Student: The target is Maintenance system killer protein: MQRTAYHINEVLKLLDKAKDDGATVNMKAWTQDGQTIDYTGWLVRGGSWRGGFHRLVNPANGEVRTVPDIFIFNFLGKPVYL

The starting antibody Fv, numbered sequentially along each chain, is: VH: QVQLVQSGAEVKKPGSSVKVSCKASGGPISAFSISWVRQAPGQGLEWMGWINPLSGRTNYAQKFQGRVIITADESSNTAYMELNSLKSEDTAVYYCAKAPGTTYTPDSLQPTIYFDIWGQGTMVTVSS VL: DIVLTQTPLSLPVSLGDQASISCRSSQSLNLSSGNSRLHWYLQKPGQSPKLLIYKASNRESGVPDRFSGSGSGTDFTLKISRVEAEDLGVYFCSQGSWNSPVTFGAGTKLELK

Co-folded model of the target and the binder:
């Protein structure tokens, strides 16, 4: 099956699965000030469905970032839609 | 470069428990999963279970379900394997091993598990 | 559990021989990506196992190119084009995924005639 885009709900489920699998993801998200961040090869530490965020960990250095779910616009190289 | 260093050899009596440690260096243990594999003298390799240190999720081989407890402590960068109710057939070398991180792609959402780094092994002898 | 059957269990060789070790799986090891989740390890006497080949055919860093892996589905082969003294030991195939137990073949002892 050729994937062209991900619905945000699929992204969130796959982030939770990646956390459980110990897998890394490639994704991009906006920051609050309008910049973009590229999360290439990051682990998923956790998240909150009610809080609307996920925490990612850079395996190279242990850095943790909190990413609002609605700011994710690219997942596994594909666009994200709402 | 990740290294895994295990605790020293142990001699145990039947019915007791053993807890083997596996300390990671060169990277945080939260970056990879840890498996425990044992090898009885002159025998093959037997997988016991794994832990994902980030989530704390474990998976145990059916043979060891109820007897093995695998844990991890991020602050000490150490994983542990505890085996309870020891019997003489539990005499073996116990290895910890790490799998490399696997990145999801749209075509592959099911990472494979293989062990690129192994600890030096811990001999556990169970005799009366 | 997925059973891995290795043949032969003992493989006597002379140095310089070509060696071939088979691993058969009770179920297909193909991934949706087209890769196979079959891996090979060498355990030298008194040492921990060391990864040789991952995903059927990929050599781990530092592994000499005289080692090659091939196969797909249920049938896999490890070949050594010219056996050297450092290659002696026990070879294990293995498979694993997050949703199933990791399993190993029984091992193939590569030893001098």
């Amino acid at each position: 099956m050729q994937r062209t885009a991900y619905h945000i709900n699929e992204v969130l489920k796959l982030l939770d699965k990646a956390k459980d699998d110990g897998a890394t993801v490639n994704m991009k998200a906006w920051t609050q000030d309008g910049q973009t961040i590229d999360y290439t090869g990051w682990l998923v530490r956790g998240g909150s469905w009610r809080g609307g965020f996920h925490r990612l960990v850079n395996p190279a250095n242990g850095e943790v970032r909190t990413v609002p779910d609605i700011f994710i616009f690219n997942f596994l190289g594909k666009p994200v839609y709402l | 470069q990740v290294q895994l260093v295990q605790s020293g050899a142990e001699v145990k009596k039947p019915g007791s428990s053993v807890k083997v440690s596996c300390k990671a260096s060169g990277g945080p243990i939260s970056a990879f999963s840890i498996s425990w594999v044992r090898q009885a003298p002159g025998q093959g390799l037997e997988w016991m279970g794994w832990i994902n240190p980030l989530s704390g999720r474990t998976n145990y081989a059916q043979k060891f379900q109820g007897r093995v407890i695998i844990t991890a402590d991020e602050s000490s960068n150490t994983a542990y394997m505890e085996l309870n109710s020891l019997k003489s057939e539990d005499t073996a070398v116990y290895y910890c091993a790490k799998a490399p991180g696997t990145t999801y792609t749209p075509d592959s959402l099911q990472p494979t598990i293989y062990f690129d780094i192994w600890g030096q092994g811990t001999m556990v002898t169970v005799s009366s | 559990d997925i059973v891995l059957t290795q043949t032969p269990l003992s493989l006597p060789v002379s140095l310089g021989d070509q060696a071939s070790i088979s691993c058969r799986s009770s179920q297909s090891l193909n991934l949706s990506s087209g890769n196979s989740r079959l891996h090979w390890y060498l355990q030298k006497p008194g040492q921990s196992p060391k990864l040789l080949i991952y995903k059927a055919s990929n050599r781990e860093s530092g592994v000499p190119d005289r080692f090659s892996g091939s196969g797909s589905g249920t049938d896999f082969t490890l070949k050594i084009s010219r056996v050297e003294a450092e290659d002696l030991g026990v070879y294990f195939c293995s498979q694993g995924s997050w949703n199933s137990p990791v399993t190993f073949g029984a091992g193939t002892k590569l030893e001098l005639k």

Tutor: Every structure and outcome here comes from computer predictions of the interface, with nothing measured.

Student: What do VH Tyr104→Trp in CDR-H3 and VL Trp98→Arg in CDR-L3 do in the first round?

Tutor: The pair ranks worse, so the starting design remains the parent sequence. Neither design has a reliable placement on the target, leaving no contacts to explain the drop.

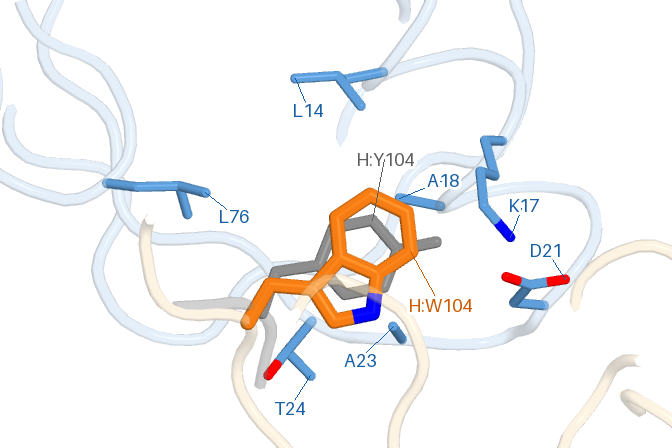
VH Tyr104→Trp, with the old side chain gray, the new one orange, and target residues including Lys17, Asp21 and Leu76 blue. Here and below, any dashes link polar atoms that lie close in one sampled model; only those that persist from model to model count as bonds in the text.

Student: What about VL Trp98→Tyr alone?

Tutor: It ranks about the same and is not kept. With either aromatic ring, it is unclear how the antibody sits.

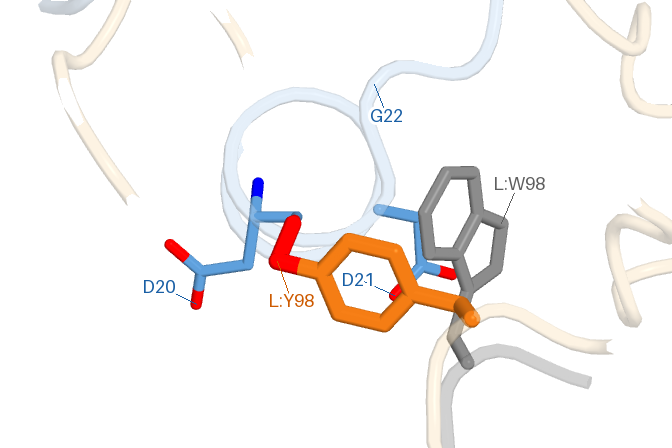
VL Trp98→Tyr beside target Asp20, Asp21 and Gly22.

Student: And VH Leu109→Val in CDR-H3 with VL Asn30→Gln in CDR-L1?

Tutor: This ranks better and becomes the parent sequence. A credible complex now emerges: VH Val109 rests against target Leu14, and its backbone hydrogen-bonds to Lys17 on the same target helix. A compact hydrophobic side chain plausibly suits that leucine. VL Gln30 makes no consistent contact, but since the substitutions come together, neither can take the credit.

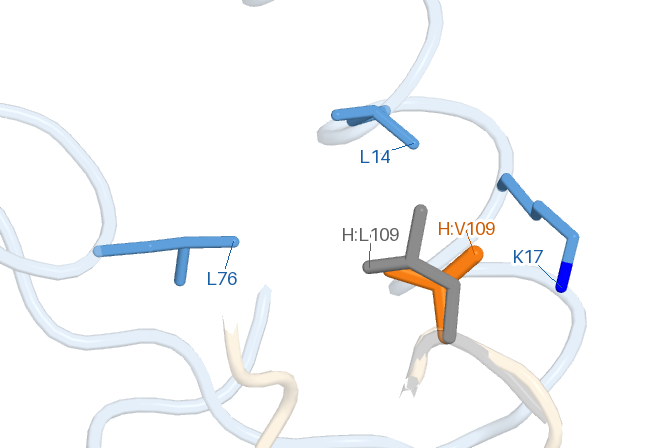
VH Leu109→Val with target Leu14, Lys17 and Leu76.

Student: How do VH Thr103→Lys and Tyr104→Arg fare?

Tutor: They rank far worse and are dropped. In the parent sequence, VH Thr103 hydrogen-bonds to target Thr24. VH Tyr104 nestles among target Lys17, Ala18, Ala23 and Leu76, hydrogen-bonds to Lys17, Asp21 and the backbone of Lys17 and Ala18, and pairs its own backbone with Thr24. The variant has no dependable placement. Long, charged side chains probably cannot reproduce this mix of ring packing and closely positioned polar contacts.

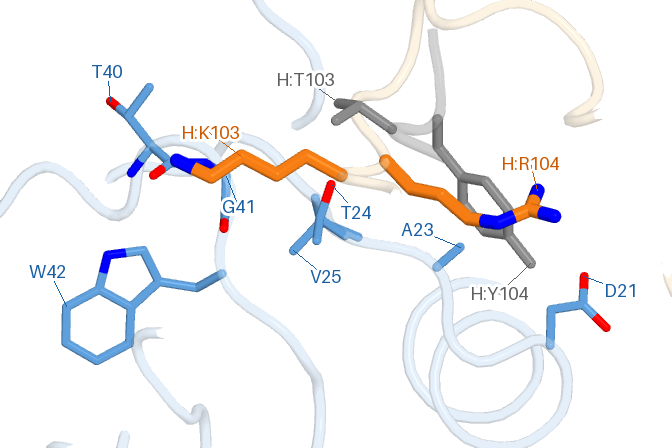
VH Thr103→Lys and Tyr104→Arg laid onto the earlier design's pose, near target Asp21, Ala23 and Thr24.

Student: What happens with VH Tyr104→His and Pro111→Val, both in CDR-H3?

Tutor: That pair also ranks far worse, and the parent sequence stays. VH Pro111 normally lies against target Asp21, whereas the variant's position is uncertain. Histidine lacks tyrosine's reach and valine lacks proline's backbone restraint, so either could be responsible.

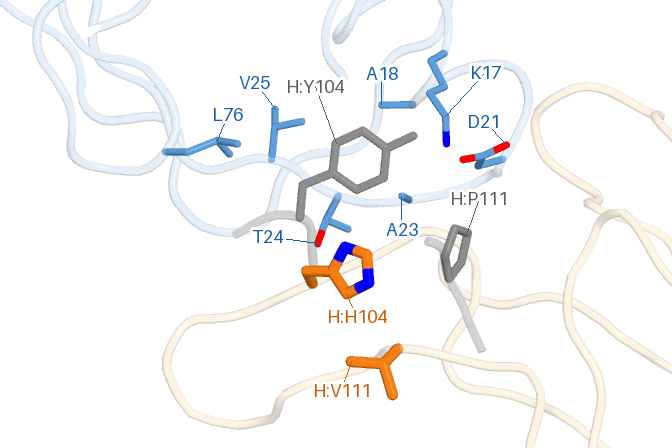
VH Tyr104→His and Pro111→Val overlaid on the earlier design's pose, with target Lys17, Asp21 and Leu76.

Student: And VH Arg57→Tyr, in CDR-H2?

Tutor: It ranks worse, so arginine is retained. VH Arg57 packs against target Asp20, and with tyrosine the complex is no longer well defined. A positive side chain likely complements that acidic residue better than a neutral ring does.

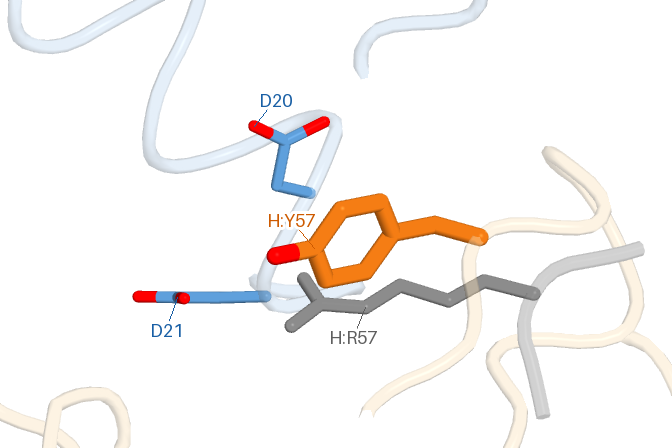
VH Arg57→Tyr near target Asp20 and Asp21.

Student: What comes of VH Asn52→Ser in CDR-H2 together with VH Tyr104→Trp?

Tutor: The design ranks far worse and is set aside, with no trustworthy placement. VH Asn52 only grazes target Lys19 and Gly22, while VH Tyr104 is extensively engaged. The bulkier tryptophan, which has no hydroxyl, is a reasonable suspect, though this round does not isolate it.

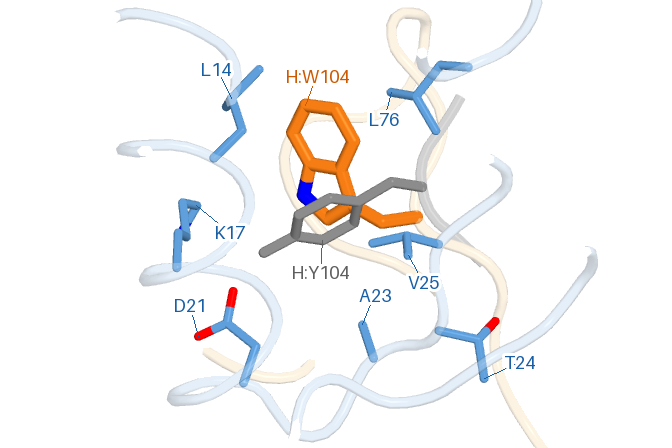
VH Tyr104→Trp among target Leu14, Lys17, Asp21 and Leu76.

Student: How about VH Gly101→Arg in CDR-H3?

Tutor: Arginine ranks better and joins the parent sequence. Glycine makes no lasting contact, but VH Arg101 lies along target Gly22, Thr24 and Leu43 and hydrogen-bonds to the Gly22 backbone. Its long chain offers packing surface, and its tip can donate hydrogen bonds. That apparently outweighs losing the bond between VL Trp98 and the backbone of target Asp21.

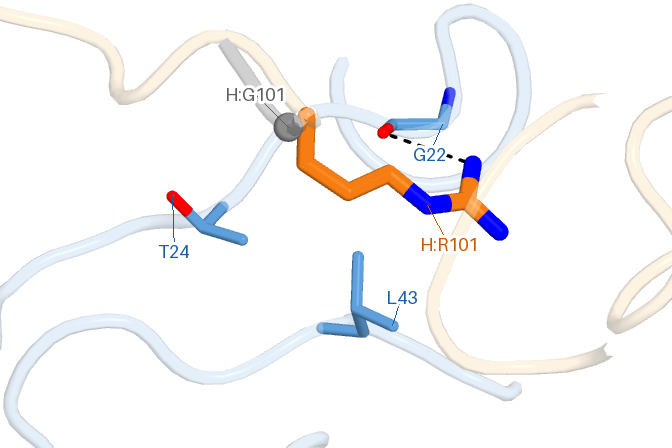
VH Gly101→Arg with target Gly22, Thr24 and Leu43.

Student: What does VH Tyr104→Ala do?

Tutor: It ranks worse, so tyrosine stays. Alanine preserves the backbone pairing with target Thr24 but gives up the ring's packing and the other hydrogen bonds. Nearby contacts shift too: VH Thr105 meets target Leu76, VH Pro106 trades target Leu76 and Lys78 for Tyr6 and Leu14, and VH Pro111 leaves target Asp21. The tyrosine therefore seems both to grip the target and to position its loop.

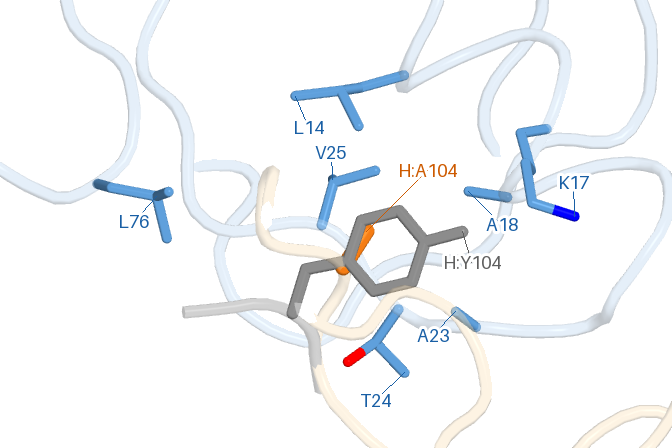
VH Tyr104→Ala with target Lys17, Ala18, Thr24 and Leu76.

Student: And VH Arg57→Asn combined with VH Tyr104→Trp?

Tutor: Together they rank far worse, and neither is kept. No convincing arrangement on the target remains. Asparagine removes the positive charge beside target Asp20, while tryptophan may fit poorly between the target helix and Leu76. Their shares of the loss cannot be separated.

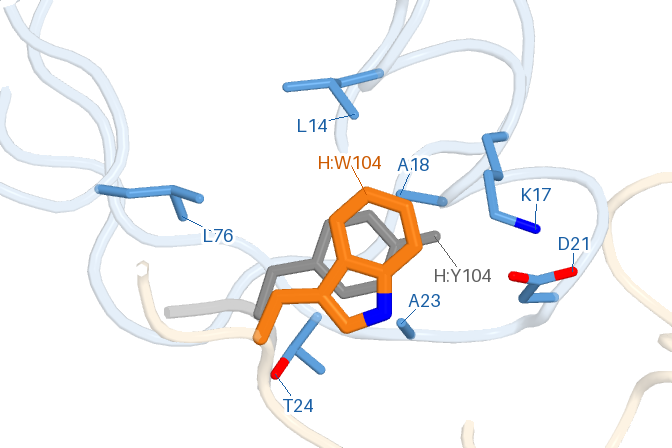
VH Tyr104→Trp beside target Lys17, Ala18, Asp21 and Leu76.

Student: What about VH Pro28→Ala in CDR-H1?

Tutor: The ranking is essentially unchanged, and the parent sequence stands. Proline only brushes target Pro59, and alanine finds no regular partner, so there seems little to lose.

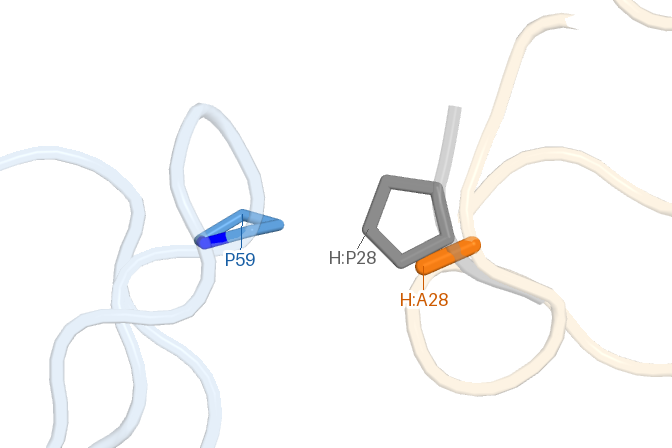
VH Pro28→Ala near target Pro59.

Student: How do VH Ala31→Val in CDR-H1 and VL Trp98→Tyr fare?

Tutor: They rank roughly level with the parent sequence and are not adopted. VH Val31 keeps alanine's contact with target Pro59 and adds Leu43. VL Tyr98 packs against target Asp21, as tryptophan does, and adds a hydrogen bond to its backbone. Meanwhile, VH Arg101 gains target Pro59 but loses its packing and bond with Gly22. These gains and losses may cancel.

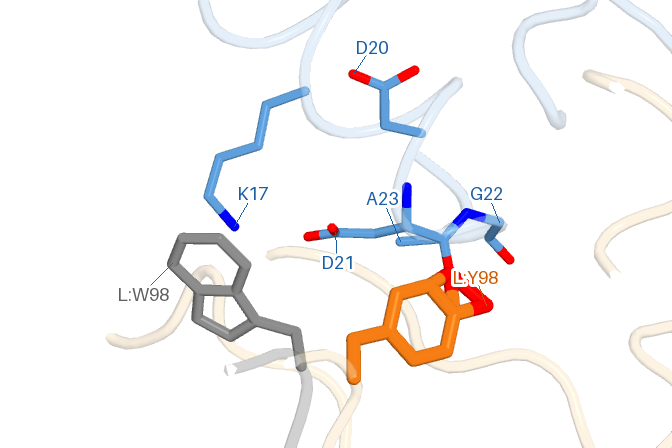
VL Trp98→Tyr with target Lys17, Asp20, Asp21 and Gly22.

Student: And VH Pro28→Ile with VL Trp98→Tyr?

Tutor: This combination ranks better, and both enter the parent sequence. VH Ile28 packs against target Asn61, replacing proline's glancing touch on Pro59. VL Tyr98 again bonds to the backbone of target Asp21, and VH Arg101 again exchanges target Gly22 for Pro59. Since the earlier rounds with this tyrosine come out even, isoleucine's reach may be the difference, but it is not tested alone.

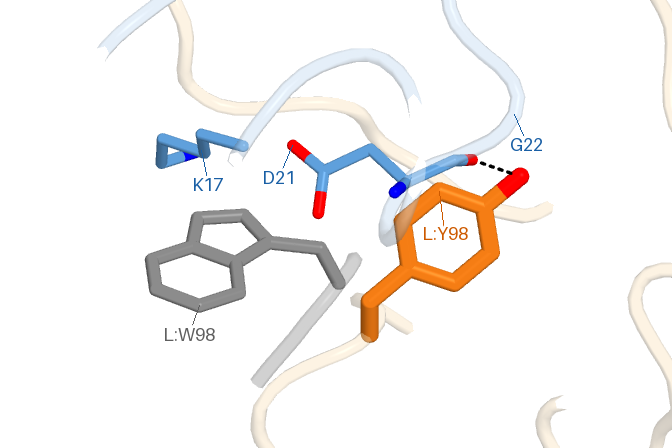
VL Trp98→Tyr next to target Lys17, Asp21 and Gly22.

Student: What follows from VH Tyr104→Trp and Thr105→Asn?

Tutor: They rank far worse and are discarded. VH Thr105 only skims target Tyr6 and Leu76, and the variant cannot be placed reliably. Every design with VH Trp104 ranks below its parent sequence, suggesting that this site needs tyrosine's particular shape and hydroxyl, although the asparagine could contribute here.

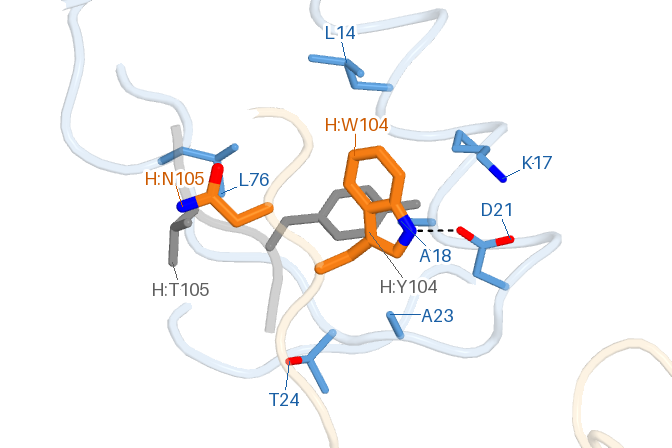
VH Tyr104→Trp and Thr105→Asn with target Leu14, Lys17, Asp21 and Leu76.

Student: What about VL Tyr98→Pro?

Tutor: Proline ranks better and is carried forward. It still packs against target Asp21, without tyrosine's hydrogen bond. VH Arg101 leaves target Pro59 and regains its packing and backbone bond at Gly22. That recovery, or a stiffer CDR-L3, might explain the gain. The bond from VL position 98 appears dispensable.

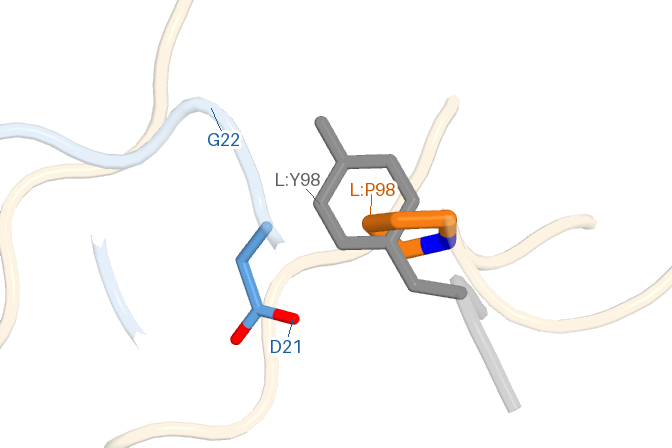
VL Tyr98→Pro beside target Asp21 and Gly22.

Student: Which design is best overall?

Tutor: It carries VH Pro28→Ile, Gly101→Arg and Leu109→Val, plus VL Asn30→Gln and Trp98→Pro. It ranks far better than the start, with moderate confidence in its predicted interface.

Its sequence is: VH: QVQLVQSGAEVKKPGSSVKVSCKASGGIISAFSISWVRQAPGQGLEWMGWINPLSGRTNYAQKFQGRVIITADESSNTAYMELNSLKSEDTAVYYCAKAPRTTYTPDSVQPTIYFDIWGQGTMVTVSS VL: DIVLTQTPLSLPVSLGDQASISCRSSQSLQLSSGNSRLHWYLQKPGQSPKLLIYKASNRESGVPDRFSGSGSGTDFTLKISRVEAEDLGVYFCSQGSPNSPVTFGAGTKLELK

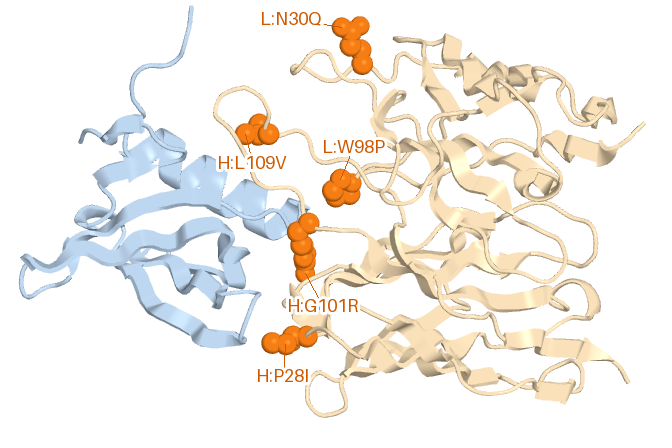
The final complex, with the target pale blue, the binder pale orange, and side chains that differ from the start as orange spheres.

Student: So what does this target want from a binder?

Tutor: The predictions favor an interface centered on CDR-H3. VH Tyr104 fits between the target's Lys17–Asp21 helical stretch and Leu76, while VH Thr102, Thr103 and Tyr104 hydrogen-bond to target Thr24. A long hydrogen-bond donor, VH Arg101, reaches target Gyl22's backbone, and compact VH Pro106, Val109 and Pro111 supply packing.

Around that core, they favor positive VH Arg57 beside target Asp20 and proline at VL position 98 against target Asp21. Nonpolar VH Ile28, Ala31 and Leu54 cover the target surface around Asn61, Pro59 and Leu43, though their individual value is less certain. They argue against replacing VH Tyr104, whether with something smaller, larger or positively charged, and against removing the charge at VH position 57.